The target was a DUF2577 domain-containing protein from Bacillaceae.

Target sequence: MSRLEGNGASRFIQLMQQHGHNKDIDIIVGTITAAPPDIKLRLPGDNFDLDKDDVIVADKVAQELAEGDAVIVLIANNEQQYYIIDKAVTY

Starting nanobody, numbered sequentially rather than by an antibody scheme: DVQLQESGGGSVQAGGSLTLSCTASGLSISNKNMGWYRQAPGKERELIATIRKSGKTEYKDSVQGRFIITRDNTGDNTKSTVTLQMNRLKPEDTAVYYCNTSPDVPGYGTWGQGTRVTVSS

Predicted structure:
């Protein structure tokens, strides 16, 4: 698996998780399993893929998403809505 | 403050049917994605079926075509019920069955006590 440049998103996630105490909103890294517009997103664990009815994608990132990409996802659990805010890499 | 209660479990012969029900107090489930899980002896709990707030359903291959998840939102929202109809049961369906309020993210949501299903050959 190739890793692209930039470790900033991973560090940002760590800081938000460290300082976020609101159980109504969480941050997780997911994987794109189908590219927009018929986007599918897989979150870690035993679940089913989320589809376009479940997700909102940050406009800047939407044109760059491809199958296999790791993405930063904000989770509004009380509303069961998932926001893809940027691509992610880990080192 | 959210309490889920599963019911409808029991013992049946292979080929039989059972209907499980899930109700909640402290939270309306009429407007939530909901899931059914099961845990067989010695195994990890696994998600087997979901019903989305839109009504869309999804099933693991192992139960597809045999299990049907439905939601009944008639009456007021505090009395909504999520149901799992299990048909053509097999011994490998033996497990404790749980409903959960957050099937999209493992480890989230509320768990009840579960209801035991035993399928004898």
């Amino acid at each position: 698996m190739s890793r692209l440049e930039g470790n900033g998103a991973s560090r940002f996630i760590q800081l938000m998780q460290q300082h976020g105490h609101n159980k109504d909103i969480d941050i997780i890294v997911g994987t794109i399993t189908a590219a927009p517009p018929d986007i599918k997103l897989r979150l870690p664990g035993d679940n089913f893929d989320l589809d376009k009815d479940d997700v909102i994608v940050a406009d800047k990132v939407a044109q760059e998403l491809a199958e296999g990409d790791a993405v930063i996802v904000l989770i509004a659990n009380n509303e069961q809505q998932y926001y893809i805010i940027d691509k992610a890499v880990t080192y | 403050d959210v309490q889920l209660q599963e019911s409808g479990g029991g013992s049946v012969q292979a080929g039989g049917s059972l209907t499980l029900s899930c109700t909640a107090s402290g939270l309306s489930i009429s407007n939530k994605n909901m899931g059914w899980y099961r845990q067989a002896p010695g195994k990890e709990r696994e998600l087997i079926a979901t019903i989305r707030k839109s009504g869309k359903t999804e099933y693991k291959d192992s139960v597809q075509g045999r299990f049907i998840i439905t939601r009944d939102n008639t009456g007021d929202n505090t009395k909504s019920t999520v149901t799992l109809q299990m048909n053509r049961l097999k011994p490998e369906d033996t497990a404790v069955y749980y409903c959960n309020t957050s099937p999209d993210v493992p480890g989230y949501g509320t768990w009840g006590q579960g209801t035991r299903v035993t399928v004898s050959s």

Every statement about binding here rests on a prediction, with structures and outcomes alike computed rather than measured.

The first candidate combined N to Q at position 33, in the nanobody's CDR1, with P to Y at position 106, in CDR3. N33 had rested against target Q80 and shared a backbone hydrogen bond with it, while P106 had lain against target P44 and G45. The pair ranked far worse than the starting design, and the nanobody could no longer be placed reliably on the target. Either larger side chain may have crowded a close contact, but their effects could not be separated.

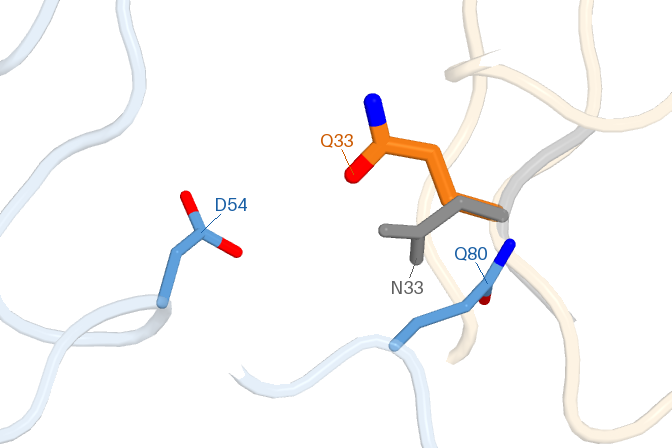
N to Q at position 33 near target D54 and Q80, overlaid on the earlier pose, with the old side chain gray, the new one orange and target residues blue. These views use one predicted model apiece and draw its polar contacts as dashes; a bond that most other predictions lack is treated as absent in the text.

The next substitution was S to N at position 102, where the CDR3 serine had only grazed target N77 and Q80. Predicted binding was improved, and this candidate became the current lead. The asparagine kept those light contacts and also brushed target Y82. Its longer amide may have fitted this polar patch better, although no new hydrogen bond appeared at the position to explain the gain.

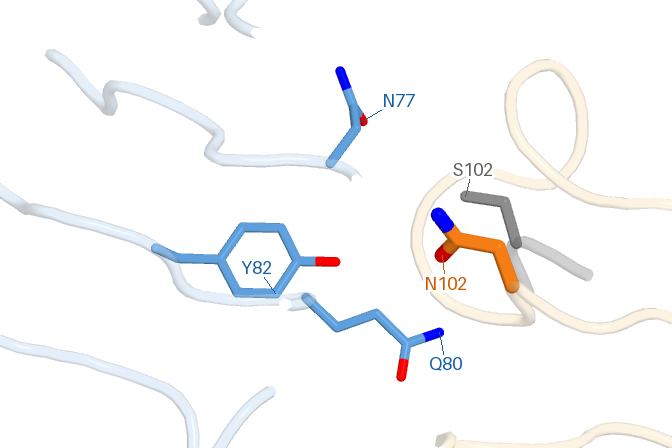
S to N at position 102, with target N77, Q80 and Y82.

N to D at position 33 altered the CDR1 residue that lay against target Q80 and joined it in a backbone hydrogen bond. This candidate came out far behind the current lead in the prediction, with no dependable bound arrangement. Aspartate is nearly the same size as asparagine, so the likely trouble was the loss of the amide or the arrival of negative charge near an acidic target surface.

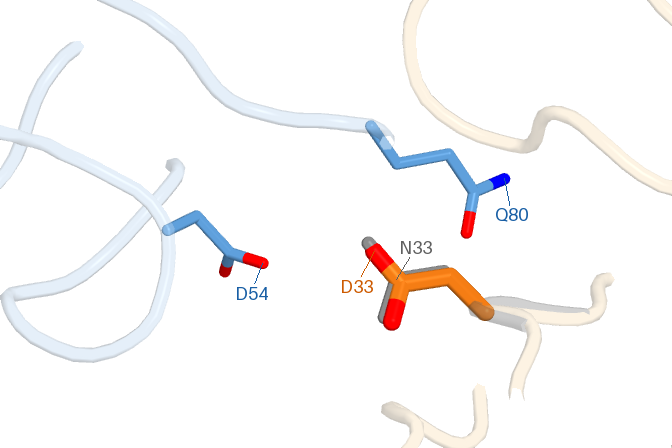
N to D at position 33, overlaid on the earlier pose beside target D54 and Q80.

In CDR2, E to S at position 58 replaced a glutamate that had leaned on target F48. The substitution was computed to be favorable and joined N102 in the current lead. Serine still met the phenyl ring, and removing a carboxylate from beside a hydrophobic residue in an acidic loop plausibly helped. The gain came despite losses elsewhere: binder K53 gave up its hydrogen bond to the backbone of target Q80, and binder D104 lost its backbone hydrogen bond with target N47 and its contact with target L50.

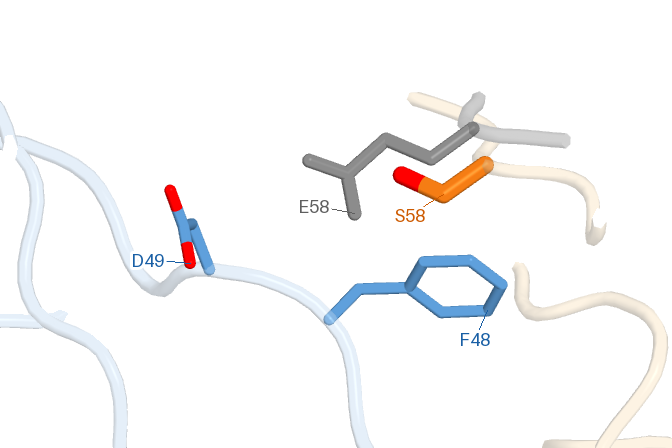
E to S at position 58, with target F48 and D49.

Another candidate paired N to A at position 31 with P to L at position 103. N31 in CDR1 had lightly touched target Q80, and P103 in CDR3 had skimmed target D46 and N47. Predicted binding was greatly reduced, and no trustworthy complex emerged. Such faint contacts hardly explained the drop. The proline may have held CDR3 in shape, though the CDR1 substitution could also have been responsible.

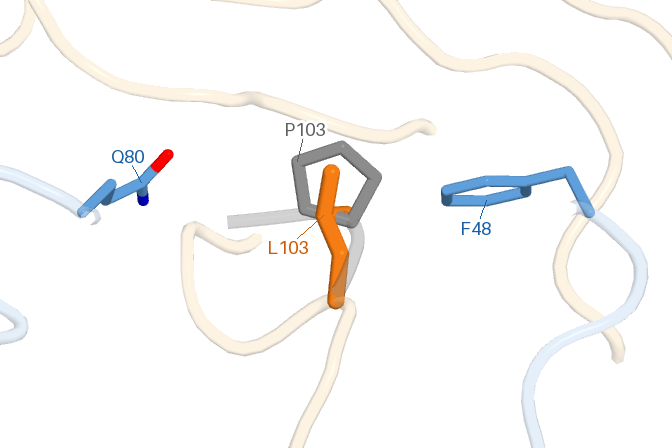
P to L at position 103, with target F48 and Q80.

Y to E at position 59 changed a CDR2 tyrosine that had made only glancing contact with target F48. It ranked far worse, leaving the binding mode unresolved. The ring may have supported the nanobody's own structure, and glutamate also brought another negative charge toward the target's acidic loop.

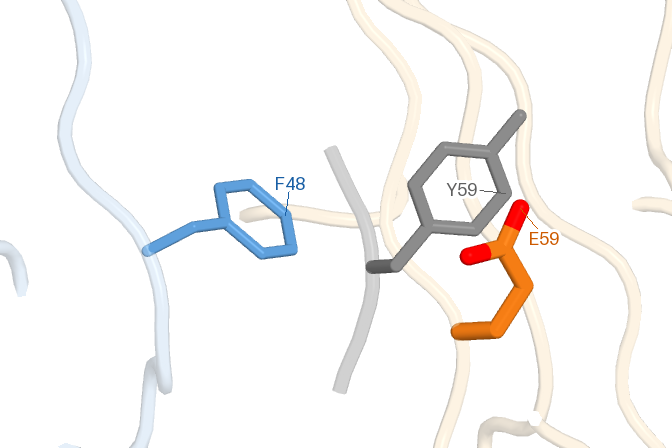
Y to E at position 59, beside target F48.

Two CDR3 substitutions were then combined, N to F at position 102 and Y to N at position 108. N102 had brushed target N77, Q80 and Y82, whereas Y108 had rested on target K23, D26 and N77 and hydrogen-bonded to that aspartate. Together they were predicted to impair binding severely. The nanobody shifted, with F102 settling against target F48 and L50 and making a backbone hydrogen bond with target Q80, while N108 only grazed target N77 and Q80. Binder R52 and P103 found new contacts, but framework L47 lost its hold on target D46 and N47. The new hydrophobic packing apparently did not repay what was lost.

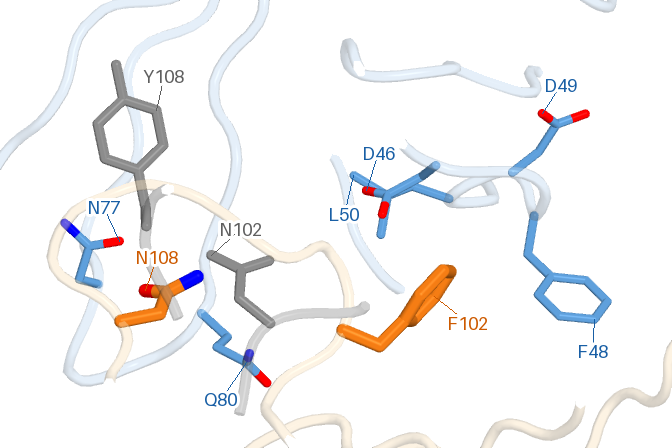
N to F at position 102 and Y to N at position 108, with the old binder overlaid on the new pose near target D46, F48, D49, L50, N77 and Q80.

R to Q at position 52 was tried with Y to L at position 108. R52 in CDR2 had formed a salt bridge with target D54, and Y108 had covered target K23, D26 and N77. The prediction put this candidate far behind and gave it no reliable placement. Glutamine lacks the charge for a salt bridge, and leucine lacks the tyrosine's ring and hydroxyl, so either loss could have mattered.

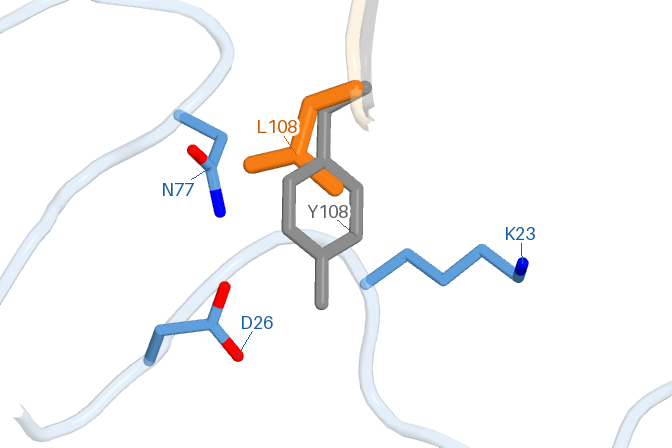
Y to L at position 108, overlaid on the earlier pose with target K23, D26 and N77.

S to R at position 54 changed a CDR2 serine that had no consistent contact with the target. It was computed to be strongly unfavorable, and the modelled complex became uncertain. The contacts offered no explanation, though the large side chain may have disturbed the CDR2 turn. Added positive charge was evidently not enough to suit an acidic surface.

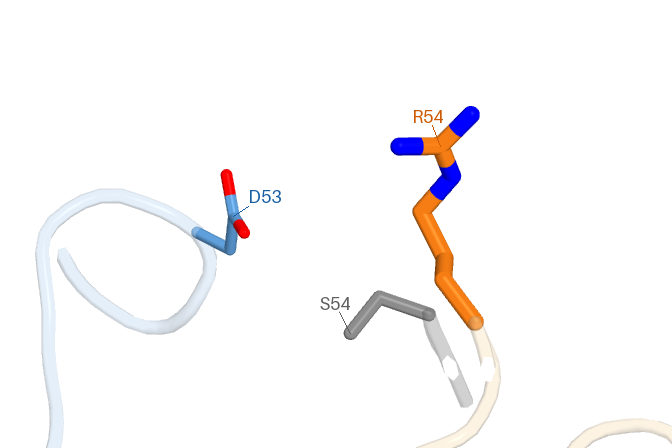
S to R at position 54, overlaid on the earlier pose near target D53.

The next candidate carried S to Y at position 58 and Y to S at position 108. S58 had sat against target F48, and Y108 against target K23, D26 and N77. Predicted binding was sharply reduced, with no credible docking arrangement. Crowding at the first site and lost packing at the second were both possible causes.

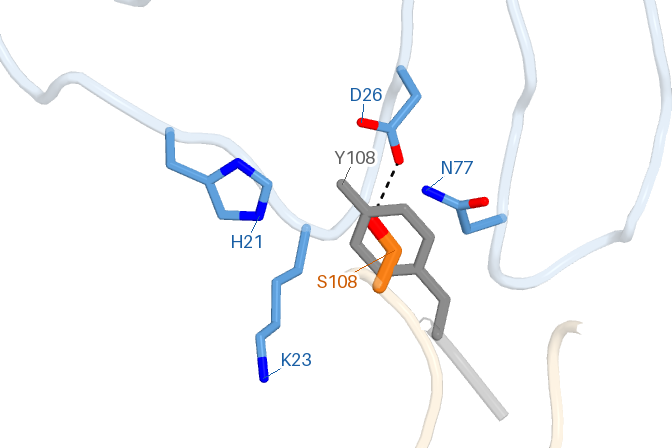
Y to S at position 108, with target H21, K23, D26 and N77.

The same binder residues, with the same contacts, were changed by S to D at position 58 and Y to G at position 108. This pair ranked far worse and could not be positioned with confidence. Aspartate returned an acid to the site beside target F48, while glycine removed the aromatic side chain and probably loosened CDR3. Neither could be blamed alone.

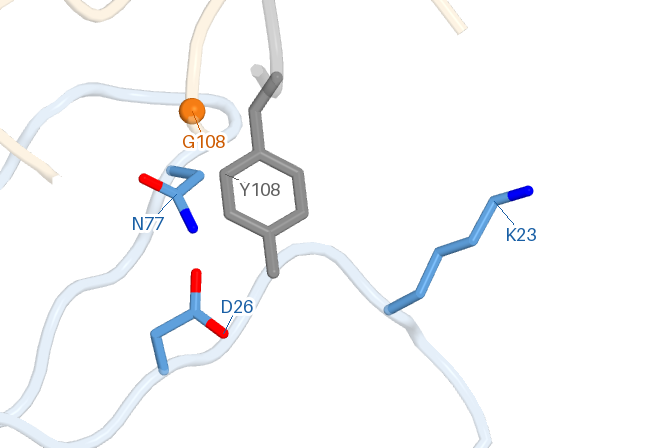
Y to G at position 108, with target K23, D26 and N77.

Y to S at position 108 was then made by itself, replacing the ring that lay on target K23, D26 and N77. It came out far behind in the prediction, without a well-defined complex. This isolated the tyrosine's importance, since its replacement was sufficient for a large drop with position 58 untouched. Serine retains a hydroxyl, but was probably too short to reach target D26 or cover the surrounding surface.

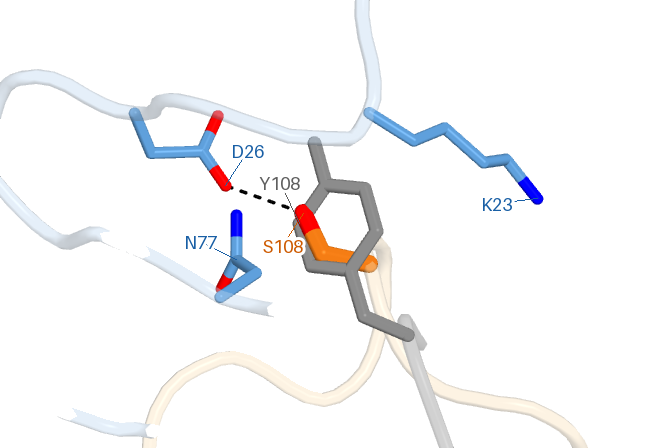
Y to S at position 108, with target K23, D26 and N77.

S to F at position 58 put an aromatic ring where serine had touched target F48. The substitution was predicted to impair binding greatly. F58 still contacted that residue, and binder K32 gained contact with target Q80, but binder L47 lost its interactions with target D46 and N47. Binder D104 also came close to the like charge of target D46. The bulky ring seemed to keep its local contact at the expense of the neighboring interface.

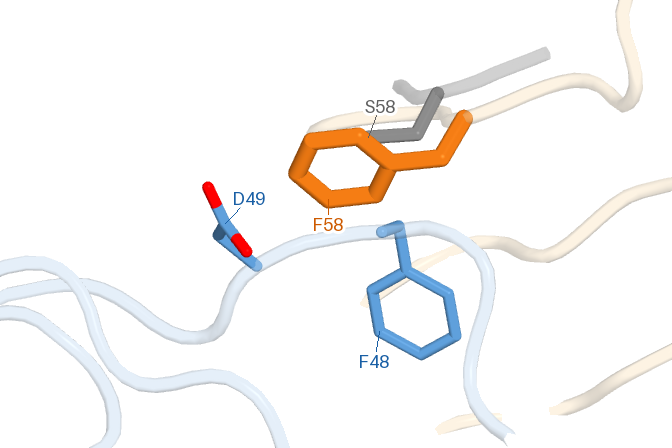
S to F at position 58, with target F48 and D49.

I to V at position 29 was combined with D to N at position 104. I29 in CDR1 had made no lasting target contact, while D104 in CDR3 had touched and hydrogen-bonded to target Y82. The candidate came out ahead in the prediction, and both substitutions entered the current lead. N104 kept those interactions and formed backbone and side-chain hydrogen bonds with target N47. Elsewhere, binder K32 met target Q80, binder K53 bonded to that residue's backbone, and binder R52 added a salt bridge with target D51. A neutral amide able to donate hydrogen bonds plausibly suited the acidic loop better than a carboxylate, although a contribution from V29 could not be excluded.

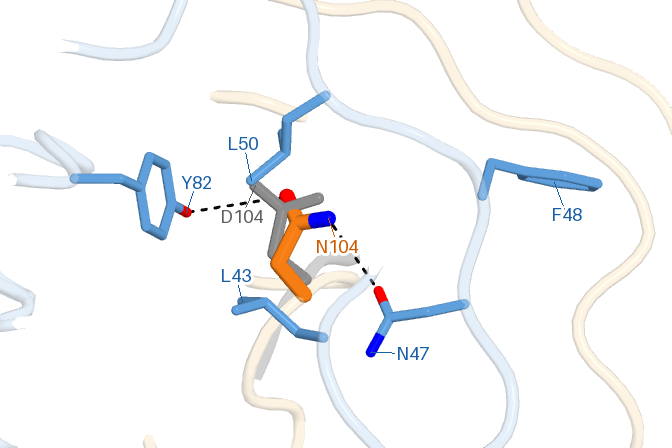
D to N at position 104, with target L43, N47, F48, L50 and Y82.

S to I at position 58 exchanged the serine beside target F48 for a branched hydrophobic residue. It ranked worse than the current lead. Isoleucine kept the contact and binder K60 also reached the ring, but target D51 lost its salt bridge with binder R52 and its packing against binder K56. As with phenylalanine, extra bulk seemed to unsettle nearby interactions, though the penalty was smaller.

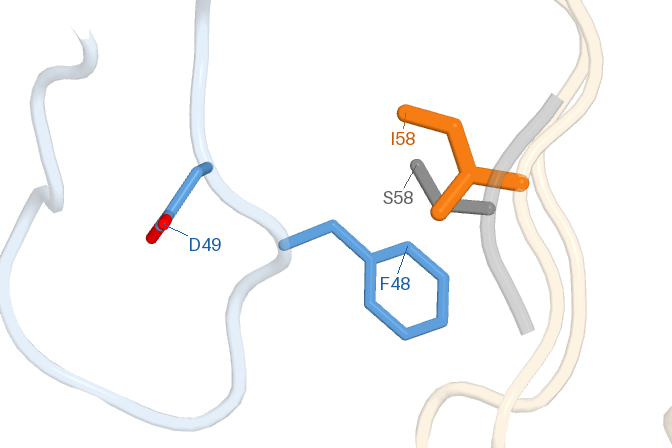
S to I at position 58, with target F48 and D49.

Y to L at position 59 was paired with N to Y at position 104. Y59 had skimmed target F48, and N104 had hydrogen-bonded to target N47 and Y82. Predicted binding was reduced. L59 kept the faint contact, while Y104 lay against target F48 and L50 and retained the backbone bond with target N47 but lost both side-chain hydrogen bonds. Binder N33 and K60 gained interactions with target Q80 and F48, respectively. Trading polar bonds for packing may have caused the decline, but the leucine's share was unknown.

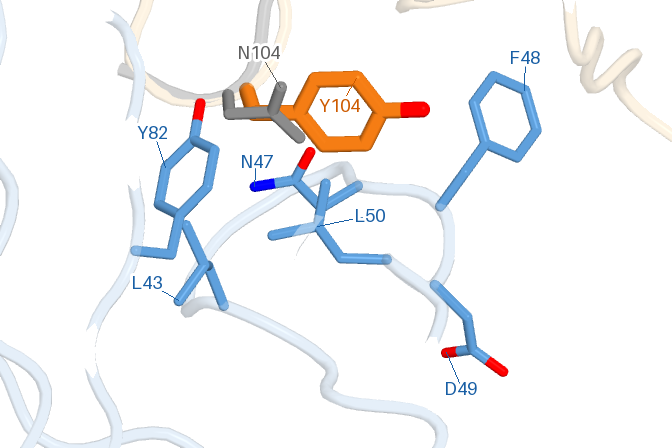
N to Y at position 104, with target L43, N47, F48, D49, L50 and Y82.

P to R at position 103 replaced the CDR3 proline that had lightly touched target D46 and N47. It was computed to be highly unfavorable and yielded no reliable bound structure. Both candidates lacking this proline had now fared badly, suggesting that its restraint of the loop backbone mattered more than its sparse contacts.

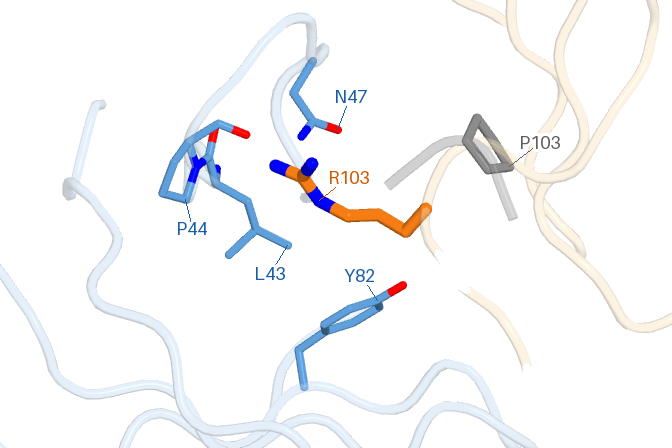
P to R at position 103, overlaid on the earlier pose with target L43, P44, N47 and Y82.

The best design overall carried I to V at position 29, E to S at position 58, S to N at position 102 and D to N at position 104. It ranked far better than the starting nanobody, and its interface was predicted with moderate confidence.

Final sequence: DVQLQESGGGSVQAGGSLTLSCTASGLSVSNKNMGWYRQAPGKERELIATIRKSGKTSYKDSVQGRFIITRDNTGDNTKSTVTLQMNRLKPEDTAVYYCNTNPNVPGYGTWGQGTRVTVSS

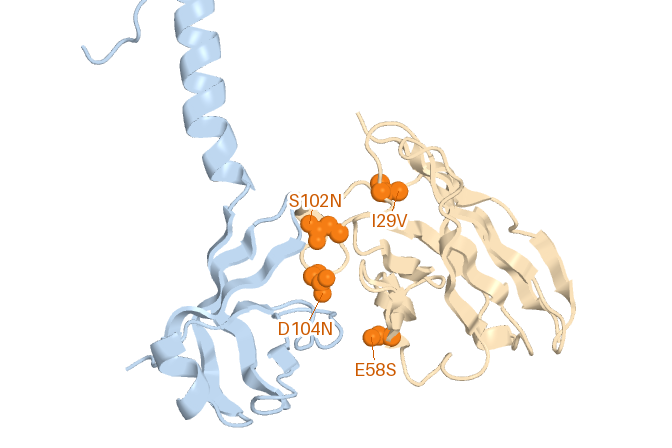
The whole final complex, with the target pale blue, the binder pale orange and side chains that differ from the start as orange spheres.

The predictions favored a binder that met the target's acidic loop with well-placed basic residues: R52 against target D51 and D54, K56 against target D51 and D53, and K60 against target D46. Binder L47, T50 and S58 surrounded target F48, while binder K32, N33, K53 and T101 held target Q80 through packing and backbone hydrogen bonds. Most of these roles were seen in the model without being tested individually.

Among the side chains tried, the predictions preferred tyrosine at binder position 108 for packing and a hydrogen bond to target D26, a small serine at 58, proline at 103, and neutral asparagines at 33, 102 and probably 104. They also favored leaving binder S54 and Y59 alone, despite their scant contacts. They disfavored acids at 33, 58 and 59, bulk at 58, and new hydrophobic contacts that came at the cost of existing hydrogen bonds and salt bridges.